The target was an OmpR/PhoB-type domain-containing protein from Actinomycetota.

Target sequence: MANSPLGPAETAVLRVLVDRVGRVTGRPDLNRLAGLDGSERRCDAALVTLRRLLGPGSIKTIRRRGWMLSEQSVDSARFLLDSRR

Starting antibody Fv, with its heavy and light chains each numbered sequentially: VH: DVQLQESGPGLVKPSQSLSLTCSVTGYSIASNYAWNWIRQFPGNKLEWMGYIFLKDVTAYNPSLKNRVSITRDTSKNQFFLKLNSVTAEDTARYYCTRFNSKAEYWGQGTLVTVSA VL: DIVMTQSQKFMSTSVGDRVSITCKASQNVRTYLAWYQQKPGQSPKLLIYSASKRFTGVPDRFTGSGSGTDFTLTINNMKSEDLADYFCQQIGSSPYTFGAGTKLELK

The two are predicted to dock like this:
């Protein structure tokens, strides 16, 4: 009955970013924590989809460090995760 | 400033559906805020019912057992609550709110009584 | 569901007092907690969000504190207009549950 626009990969990545609010998550950690078989392609595709859904600036790329959910997008991200079911 | 106003029938018979409208002025509901329904029972207990959000994404309190649906009409700047198969236990004051990690603005609330 | 417990249903107080209202979550909600004030015949009003941040227009005599499972709303220099019901709500995990409320009354 869930009308979520999130697929499994997007859900896994978003959950990691929400669980680590305020912290930059590097690619190795993001892949491992999201369980994406170490595929950079699947992780990158998920990040693109999440940015499209949450809006520009929602997930910040921190050069040479990784990614972080912007503060103003935390609530929207959490609402999307709740709506998954 | 942002204002929310609930409207709808104040009396509903058991087994029927309860339908409410929240009319919003001063802000577009097509924004990144969630648009909530919360009810307050006799005795003052508050219960979160659900919200509608970006791209018509919804989330509902499981306690409502799939009886609830929330929809919106962005052209009228309104969002709606439908609660099916009501019983006397659904008698409450129903509020609509703007929600972003907090219920910032609340309507006045509308009393709905479920009685034969 | 996360149960929010406000152990005191009623609290007697006097103008000028420092009043502390507690709220305990059955699970860790980090800082995703809000406090609301409700006066008779009125809708709830937001006071505090993110455990400790005052909403716009809320007097600085209202302070929120705590994280995890234990939260406190403190009113310094209690005023007669602060006599109301106070509710906490957790926004950490759906469904977003409320405490049962605490009513402040005059002694």
């Amino acid at each position: 009955m869930a009308n979520s626009p999130l697929g499994p990969a997007e859900t896994a990545v978003l959950r990691v970013l929400v669980d680590r609010v305020g912290r930059v998550t590097g690619r190795p950690d993001l892949n491992r924590l999201a369980g994406l078989d170490g595929s950079e392609r699947r992780c990158d595709a998920a990040l693109v989809t999440l940015r499209r859904l949450l809006g520009p600036g929602s997930i910040k790329t921190i050069r040479r460090r990784g990614w972080m959910l912007s503060e103003q997008s935390v609530d929207s991200a959490r609402f999307l995760l709740d709506s998954r079911r | 400033d942002v204002q929310l106003q609930e409207s709808g029938p104040g009396l509903v018979k058991p087994s029927q559906s309860l339908s409410l409208t929240c009319s919003v002025t001063g802000y577009s509901i097509a924004s990144n805020y969630a648009w909530n329904w919360i009810r307050q029972f006799p005795g003052n207990k508050l219960e979160w019912m659900g919200y509608i959000f970006l791209k018509d994404v919804t989330a509902y309190n499981p306690s409502l057992k799939n009886r609830v649906s929330i929809t919106r009409d962005t052209s009228k700047n309104q969002f709606f609550l439908k609660l099916n198969s009501v019983t006397a236990e659904d008698t409450a004051r129903y509020y609509c709110t703007r929600f972003n990690s907090k219920a910032e603005y609340w309507g006045q609330g509308t009393l709905v009584t479920v009685s034969a | 569901d996360i149960v929010m417990t406000q152990s005191q249903k009623f609290m007697s107080t006097s103008v000028g007092d420092r009043v502390s209202i507690t709220c305990k979550a059955s699970q860790n909600v980090r800082t995703y907690l809000a406090w609301y004030q409700q006066k008779p015949g009125q809708s709830p009003k937001l006071l505090i969000y993110s455990a400790s941040k005052r909403f716009t227009g809320v007097p600085d005599r209202f302070t929120g504190s705590g994280s995890g499972t234990d939260f406190t709303l403190t009113i310094n220099n209690m005023k007669s207009e602060d006599l109301a019901d106070y509710f906490c709500q957790q926004i950490g995990s759906s469904p977003y549950t409320f405490g049962a409320g605490t009513k402040l009354e005059l002694k």

All structures and binding effects described here were computed rather than measured.

The first mutant was heavy Y51H/F53N/N100W. Heavy Tyr51 had packed against target Phe79 and hydrogen-bonded to its backbone, heavy Phe53 had covered target Ser76, Phe79 and Leu80, and heavy Asn100 had rested on target Asp75. The mutant was classified as strongly affinity-reducing in the predictions. It could not be placed reliably on the target, perhaps because smaller, polar residues suited the hydrophobic patch poorly, though the tryptophan may also have interfered. The starting design remained the template.

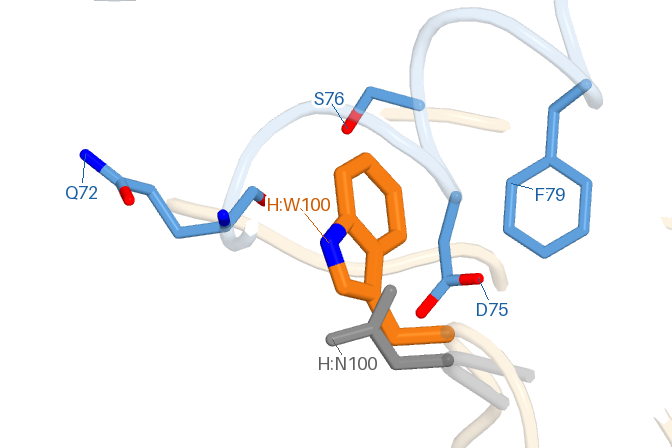
Heavy N100W overlaid on the earlier pose near target Gln72, Asp75, Ser76 and Phe79, with the old side chain gray, the new one orange and target residues blue. The close-ups each come from a single predicted structure, whose polar contacts are dashed; only those that persist from model to model count as bonds in the text.

Light Y32R replaced a CDR-L1 tyrosine that lay against target Arg78. The variant showed essentially unchanged predicted binding and was set aside. The arginine still packed against Arg78, apparently at little net cost despite their like charges.

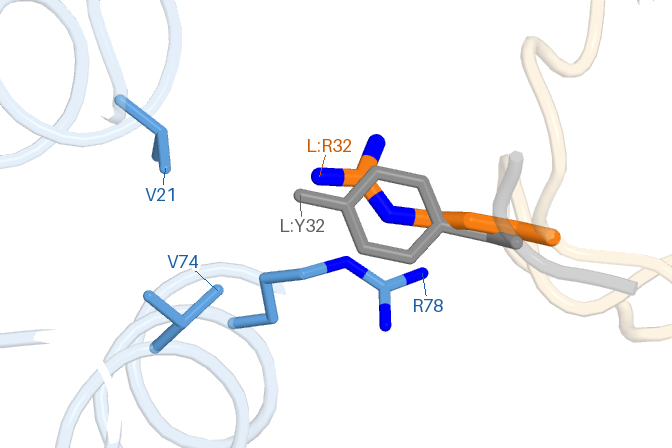
Light Y32R with target Val21, Val74 and Arg78.

Heavy K55F altered a CDR-H2 lysine that only grazed target Leu53. Predicted binding improved, and the mutant became the template. The phenylalanine packed against target Pro5 and Leu53, nonpolar residues that probably suited a ring better than a charged chain.

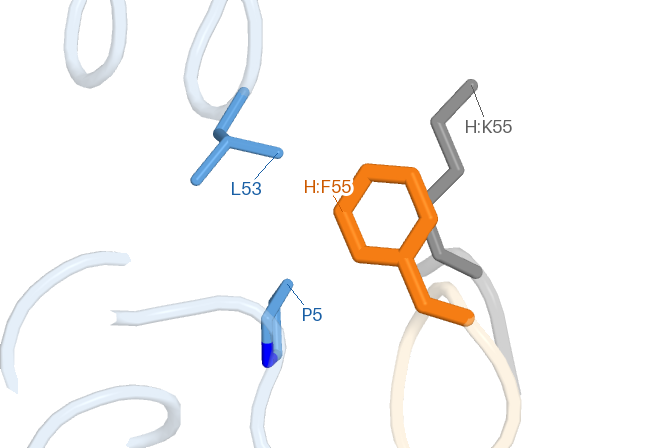
Heavy K55F with target Pro5 and Leu53.

Heavy F53M/V57M/S101R was combined with light S94W. Besides heavy Phe53 on its hydrophobic patch, this affected heavy Val57 on target Pro5 and Ser83, heavy Ser101, hydrogen-bonded to target Asp75, and light Ser94, at the margin of target Asp82 and Arg85. Predicted affinity decreased sharply, and the template was kept. No dependable pose emerged; losing the ring or enlarging the small residues could each have spoiled the fit.

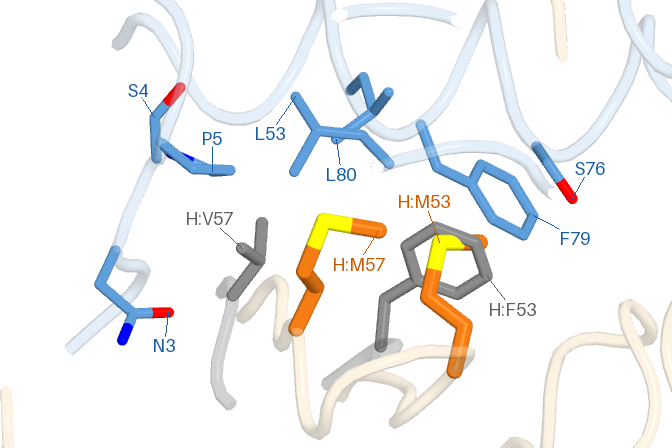
Heavy F53M/V57M with target Asn3, Ser4, Pro5, Leu53, Ser76, Phe79 and Leu80.

Heavy F55A/D56E/N100D changed the ring on target Pro5 and Leu53, an aspartate without lasting contacts, and the asparagine on target Asp75. This form was predicted to grip less tightly and was dropped. Heavy Ala55 lost the packing, heavy Glu56 merely brushed target Asn3, and heavy Asp100 brought negative charge beside Asp75. Lost burial and repulsion plausibly outweighed packing gained elsewhere on target Phe79, Leu80 and Asp82.

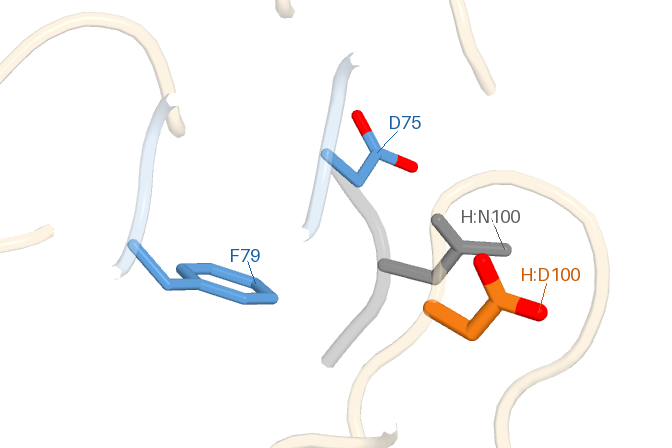
Heavy N100D with target Asp75 and Phe79.

Light R30G removed a side chain that skimmed target Val18 and Asp19. It was classified as affinity-neutral in the model and was not adopted. The glycine made no persistent contact, suggesting that the arginine had contributed little.

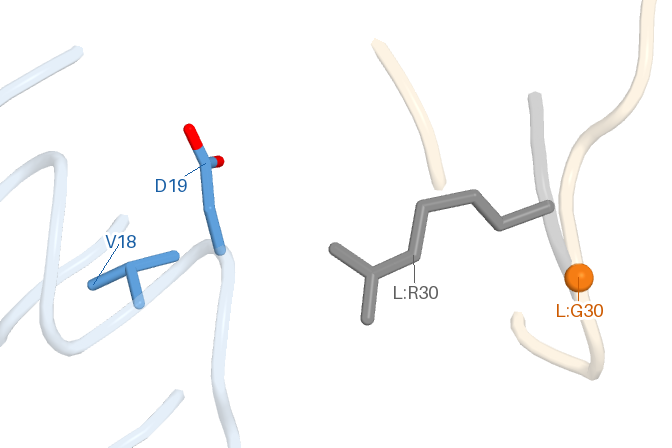
Light R30G with target Val18 and Asp19.

Heavy A59V was joined with light Y32R/G92Y. Heavy Ala59 had scarcely reached target Asp82, while light Tyr32 packed against target Arg78 and light Gly92 grazed it. The variant showed improved predicted binding and became the template. The valine packed against target Asp82 and Ser83, and light Arg32, still beside Arg78, now formed a salt bridge with target Asp75. Light Tyr92 touched Arg78 only lightly, and light Ile91 lost its backbone hydrogen bond to it. Since Y32R alone had been neutral, any benefit from it probably depended on its partners.

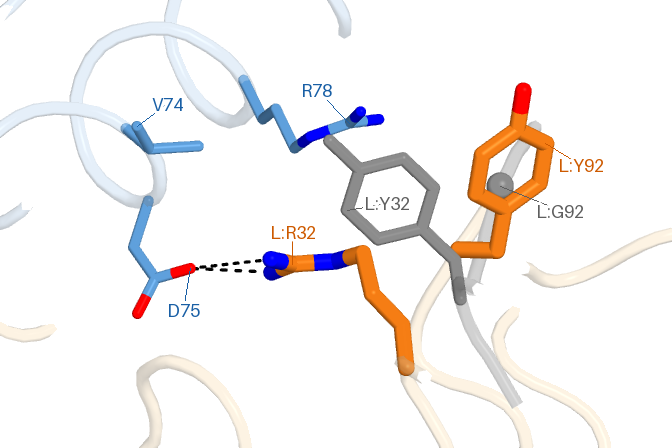
Light Y32R/G92Y with target Val74, Asp75 and Arg78.

Heavy D56G with light R32Y/Y92L changed a noncontacting aspartate, the arginine bridging to target Asp75, and the tyrosine bordering target Arg78. Predicted binding weakened relative to the template, which was retained. Heavy Gly56 made no contact, and light Tyr32 packed against Arg78 without the salt bridge. That loss was a likely cause, evidently not offset by backbone hydrogen bonds from light Ile91 and Leu92 to Arg78 and from heavy Asn32 to target Ser76.

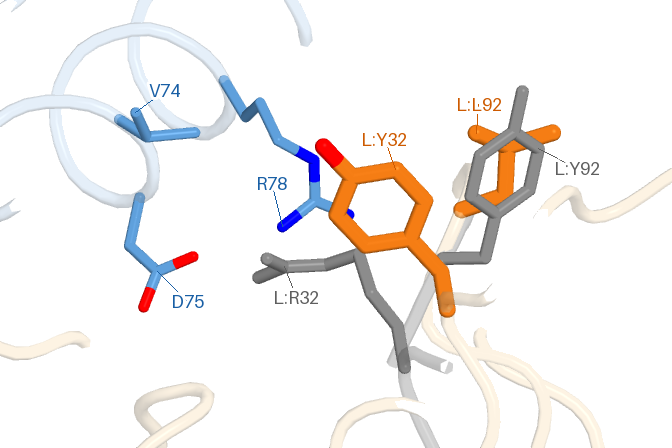
Light R32Y/Y92L with target Val74, Asp75 and Arg78.

Heavy E104Q, in CDR-H3, was paired with light R30G; neither original residue held a contact in this template. Predicted affinity increased, and both substitutions were carried forward. Neither new residue engaged the target, although light Ser93 gained a hydrogen bond to target Arg85. The contacts did not clearly explain the improvement.

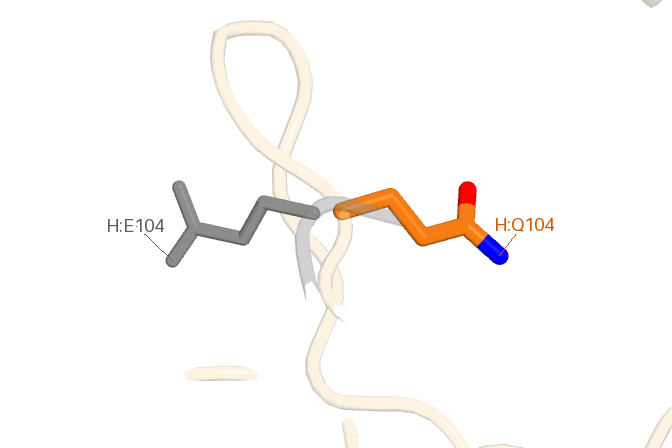
Heavy E104Q, with no target residue near enough to be drawn.

Heavy D56G/A103S also involved residues without sustained target contact. This form was predicted to grip about as tightly, and the template stood. The new residues remained unengaged, while hydrogen bonds from light Ser93 to target Arg85 and light Ser94 to target Asp82 disappeared, suggesting that these were dispensable.

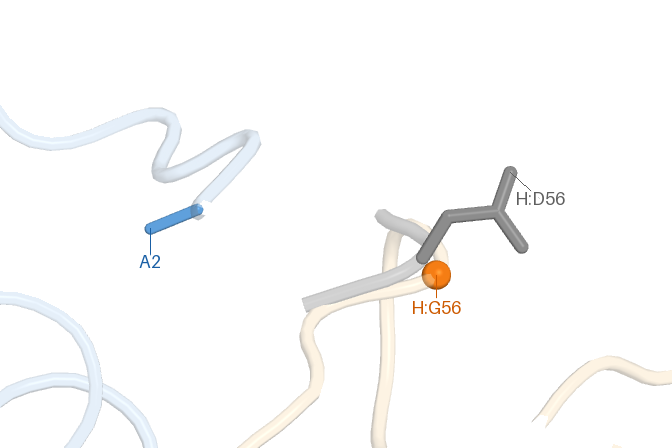
Heavy D56G with target Ala2.

Heavy A34G/V59I/Y60F was combined with light Y92Q. Heavy Ala34 had packed against target Phe79 and heavy Val59 against target Asp82 and Ser83; heavy Tyr60 had no regular contact, and light Tyr92 bordered target Arg78. The predictions classified the mutant as strongly affinity-reducing, and it was discarded. Heavy Gly34 no longer reached Phe79, whereas heavy Ile59 preserved its packing, heavy Phe60 stayed clear, and light Gln92 brushed Arg78 and Asp82. Heavy Asn32 gained a backbone hydrogen bond to target Ser76, but heavy Tyr51 lost its bond to Asp82, heavy Phe55 left target Pro5, and the salt bridge to target Asp75 broke. Removing the alanine's methyl group may have unsettled the wider interface, although its effect was not isolated.

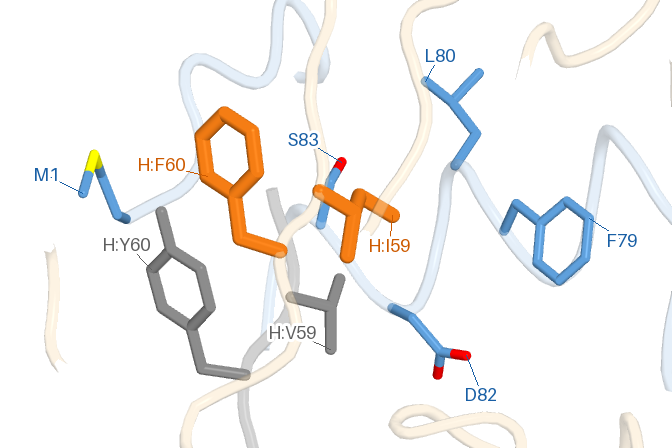
Heavy V59I/Y60F with target Met1, Phe79, Leu80, Asp82 and Ser83.

Light S93E replaced the CDR-L3 serine hydrogen-bonded to target Arg85. The variant showed little change in predicted binding and was not retained. The glutamate packed against Arg85 and formed a salt bridge, but charge pairing with this terminal loop residue may barely have repaid the cost of shedding water.

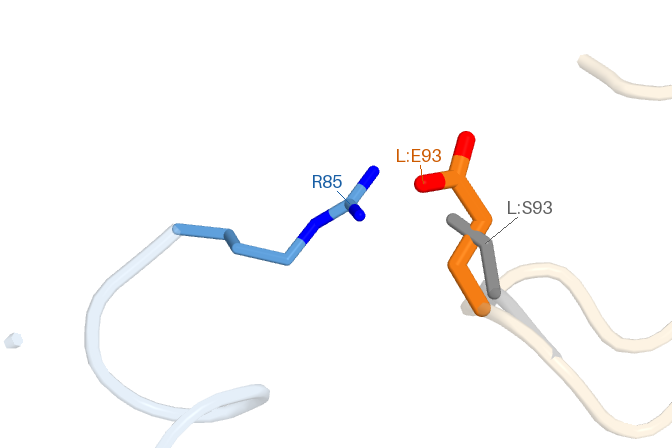
Light S93E with target Arg85.

Heavy A30T with light T31S/S93E altered that same serine and two residues lacking stable contacts. Predicted binding was about level with the template, which was kept. None of the new residues held a contact, and light Ser94 lost its hydrogen bond to target Asp82. The salt bridge to target Arg85 therefore appeared both inconsistent and unimportant.

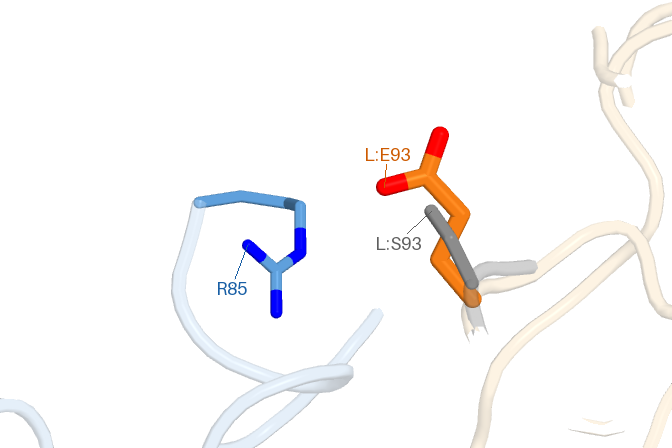
Light S93E, in the combined mutant, with target Arg85.

Heavy F55Y/A103S was joined with light T31S/S93E. Heavy Phe55 had packed against target Pro5 and Leu53, and light Ser93 had bonded to target Arg85; the other residues had no lasting contacts. Predicted affinity increased, making this mutant the template. Heavy Tyr55 kept the packing and added a hydrogen bond to the Leu53 backbone, while light Glu93 only grazed Arg85 and the new serines stayed unengaged. The tyrosine hydroxyl was the likeliest contributor, because the other substitutions had all appeared in neutral mutants, but it was not tested alone.

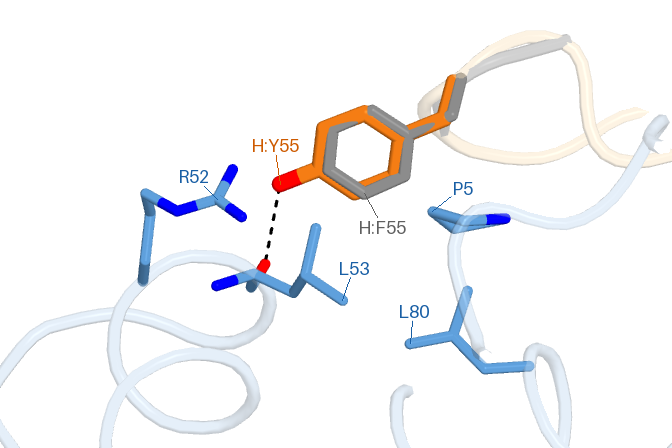
Heavy F55Y with target Pro5, Arg52, Leu53 and Leu80.

Heavy Y33H/V57Y/S101D was combined with light Y96F. Heavy Tyr33 had skimmed target Phe79, heavy Val57 had packed against target Pro5, and heavy Ser101 and light Tyr96 had hydrogen-bonded to target Asp75 and Asp82, respectively. This form was predicted to grip far less tightly and was rejected. Heavy Tyr57 packed against target Ser4 and Pro5 and bonded to the target backbone at Asn3 and Ser4, but heavy His33 lost contact. Heavy Asp101 paired with target Arg78 while facing the like charge of Asp75, and light Phe96 lay on Phe79 without a hydroxyl for Asp82. Heavy Phe99 and Asn100 also left Phe79, and heavy Val59 left Asp82, although light Ser94 gained a backbone bond there. The new contacts probably could not compensate for disruption along the target helix.

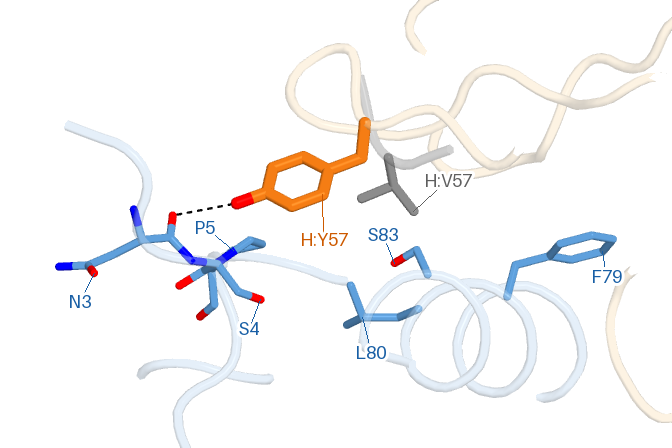
Heavy V57Y with target Asn3, Ser4, Pro5, Phe79, Leu80 and Ser83.

Heavy S101H with light R32Q changed the serine hydrogen-bonded to target Asp75 and the arginine that bridged to Asp75 and packed against target Arg78. The mutant was classified as affinity-reducing by prediction, leaving the template unchanged. The histidine preserved the hydrogen bonds and added packing, whereas the glutamine lost the salt bridge and hardly reached Arg78. Light Tyr92 also lost a backbone bond to Arg78. This again pointed to the arginine, though the histidine could not be excluded.

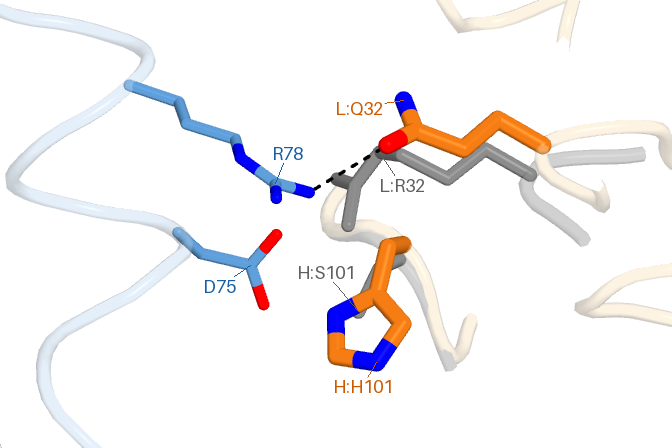
Heavy S101H and light R32Q with target Asp75 and Arg78.

Light P95K/Y96R replaced a noncontacting CDR-L3 proline and the tyrosine hydrogen-bonded to target Asp82. The variant showed greatly reduced predicted binding and was discarded. Its position on the target was uncertain. Although arginine could in principle pair with Asp82, losing the proline and the aromatic ring may have reshaped the loop.

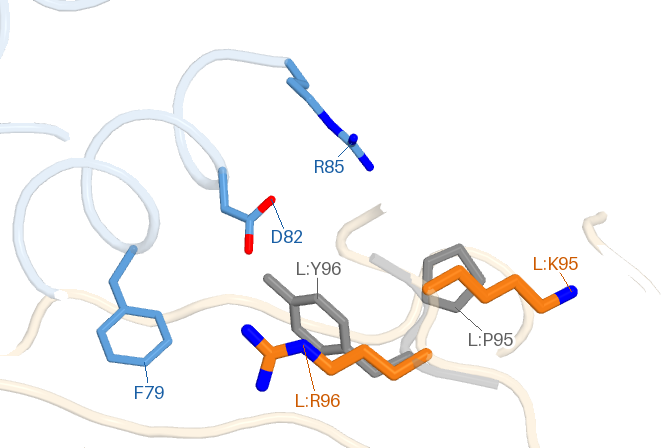
Light P95K/Y96R overlaid on the earlier pose near target Phe79, Asp82 and Arg85.

The best design overall carried heavy K55Y/A59V/A103S/E104Q and light R30G/T31S/Y32R/G92Y/S93E. It was predicted to bind far better than the starting antibody, with a confidently modelled interface.

Final sequence: VH: DVQLQESGPGLVKPSQSLSLTCSVTGYSIASNYAWNWIRQFPGNKLEWMGYIFLYDVTVYNPSLKNRVSITRDTSKNQFFLKLNSVTAEDTARYYCTRFNSKSQYWGQGTLVTVSA VL: DIVMTQSQKFMSTSVGDRVSITCKASQNVGSRLAWYQQKPGQSPKLLIYSASKRFTGVPDRFTGSGSGTDFTLTINNMKSEDLADYFCQQIYESPYTFGAGTKLELK

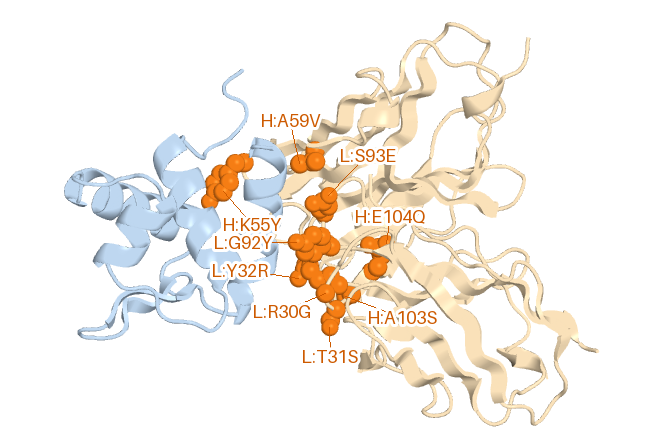
The final complex, with the target pale blue, the binder pale orange and side chains differing from the start as orange spheres.

The predictions favored a binder that enclosed target Phe79 with the small heavy Ala34 and the aromatic heavy Tyr51, Phe53 and Phe99. An aromatic residue at heavy 55 suited target Pro5 and Leu53, with tyrosine also reaching the Leu53 backbone. Target Asp75 was best met by neutral polar residues at heavy 100 and 101 and, in the later templates, arginine at light 32. Target Asp82 was served by the hydroxyls of heavy Tyr51 and light Tyr96 and by compact packing from heavy Val59. The predictions disfavored mutants that stripped packing from Phe79, placed acids beside Asp75, broke the salt bridge to it or replaced light Pro95 and Tyr96, although each of these lessons came from combined substitutions. Charge pairing with target Arg85 offered little predicted benefit.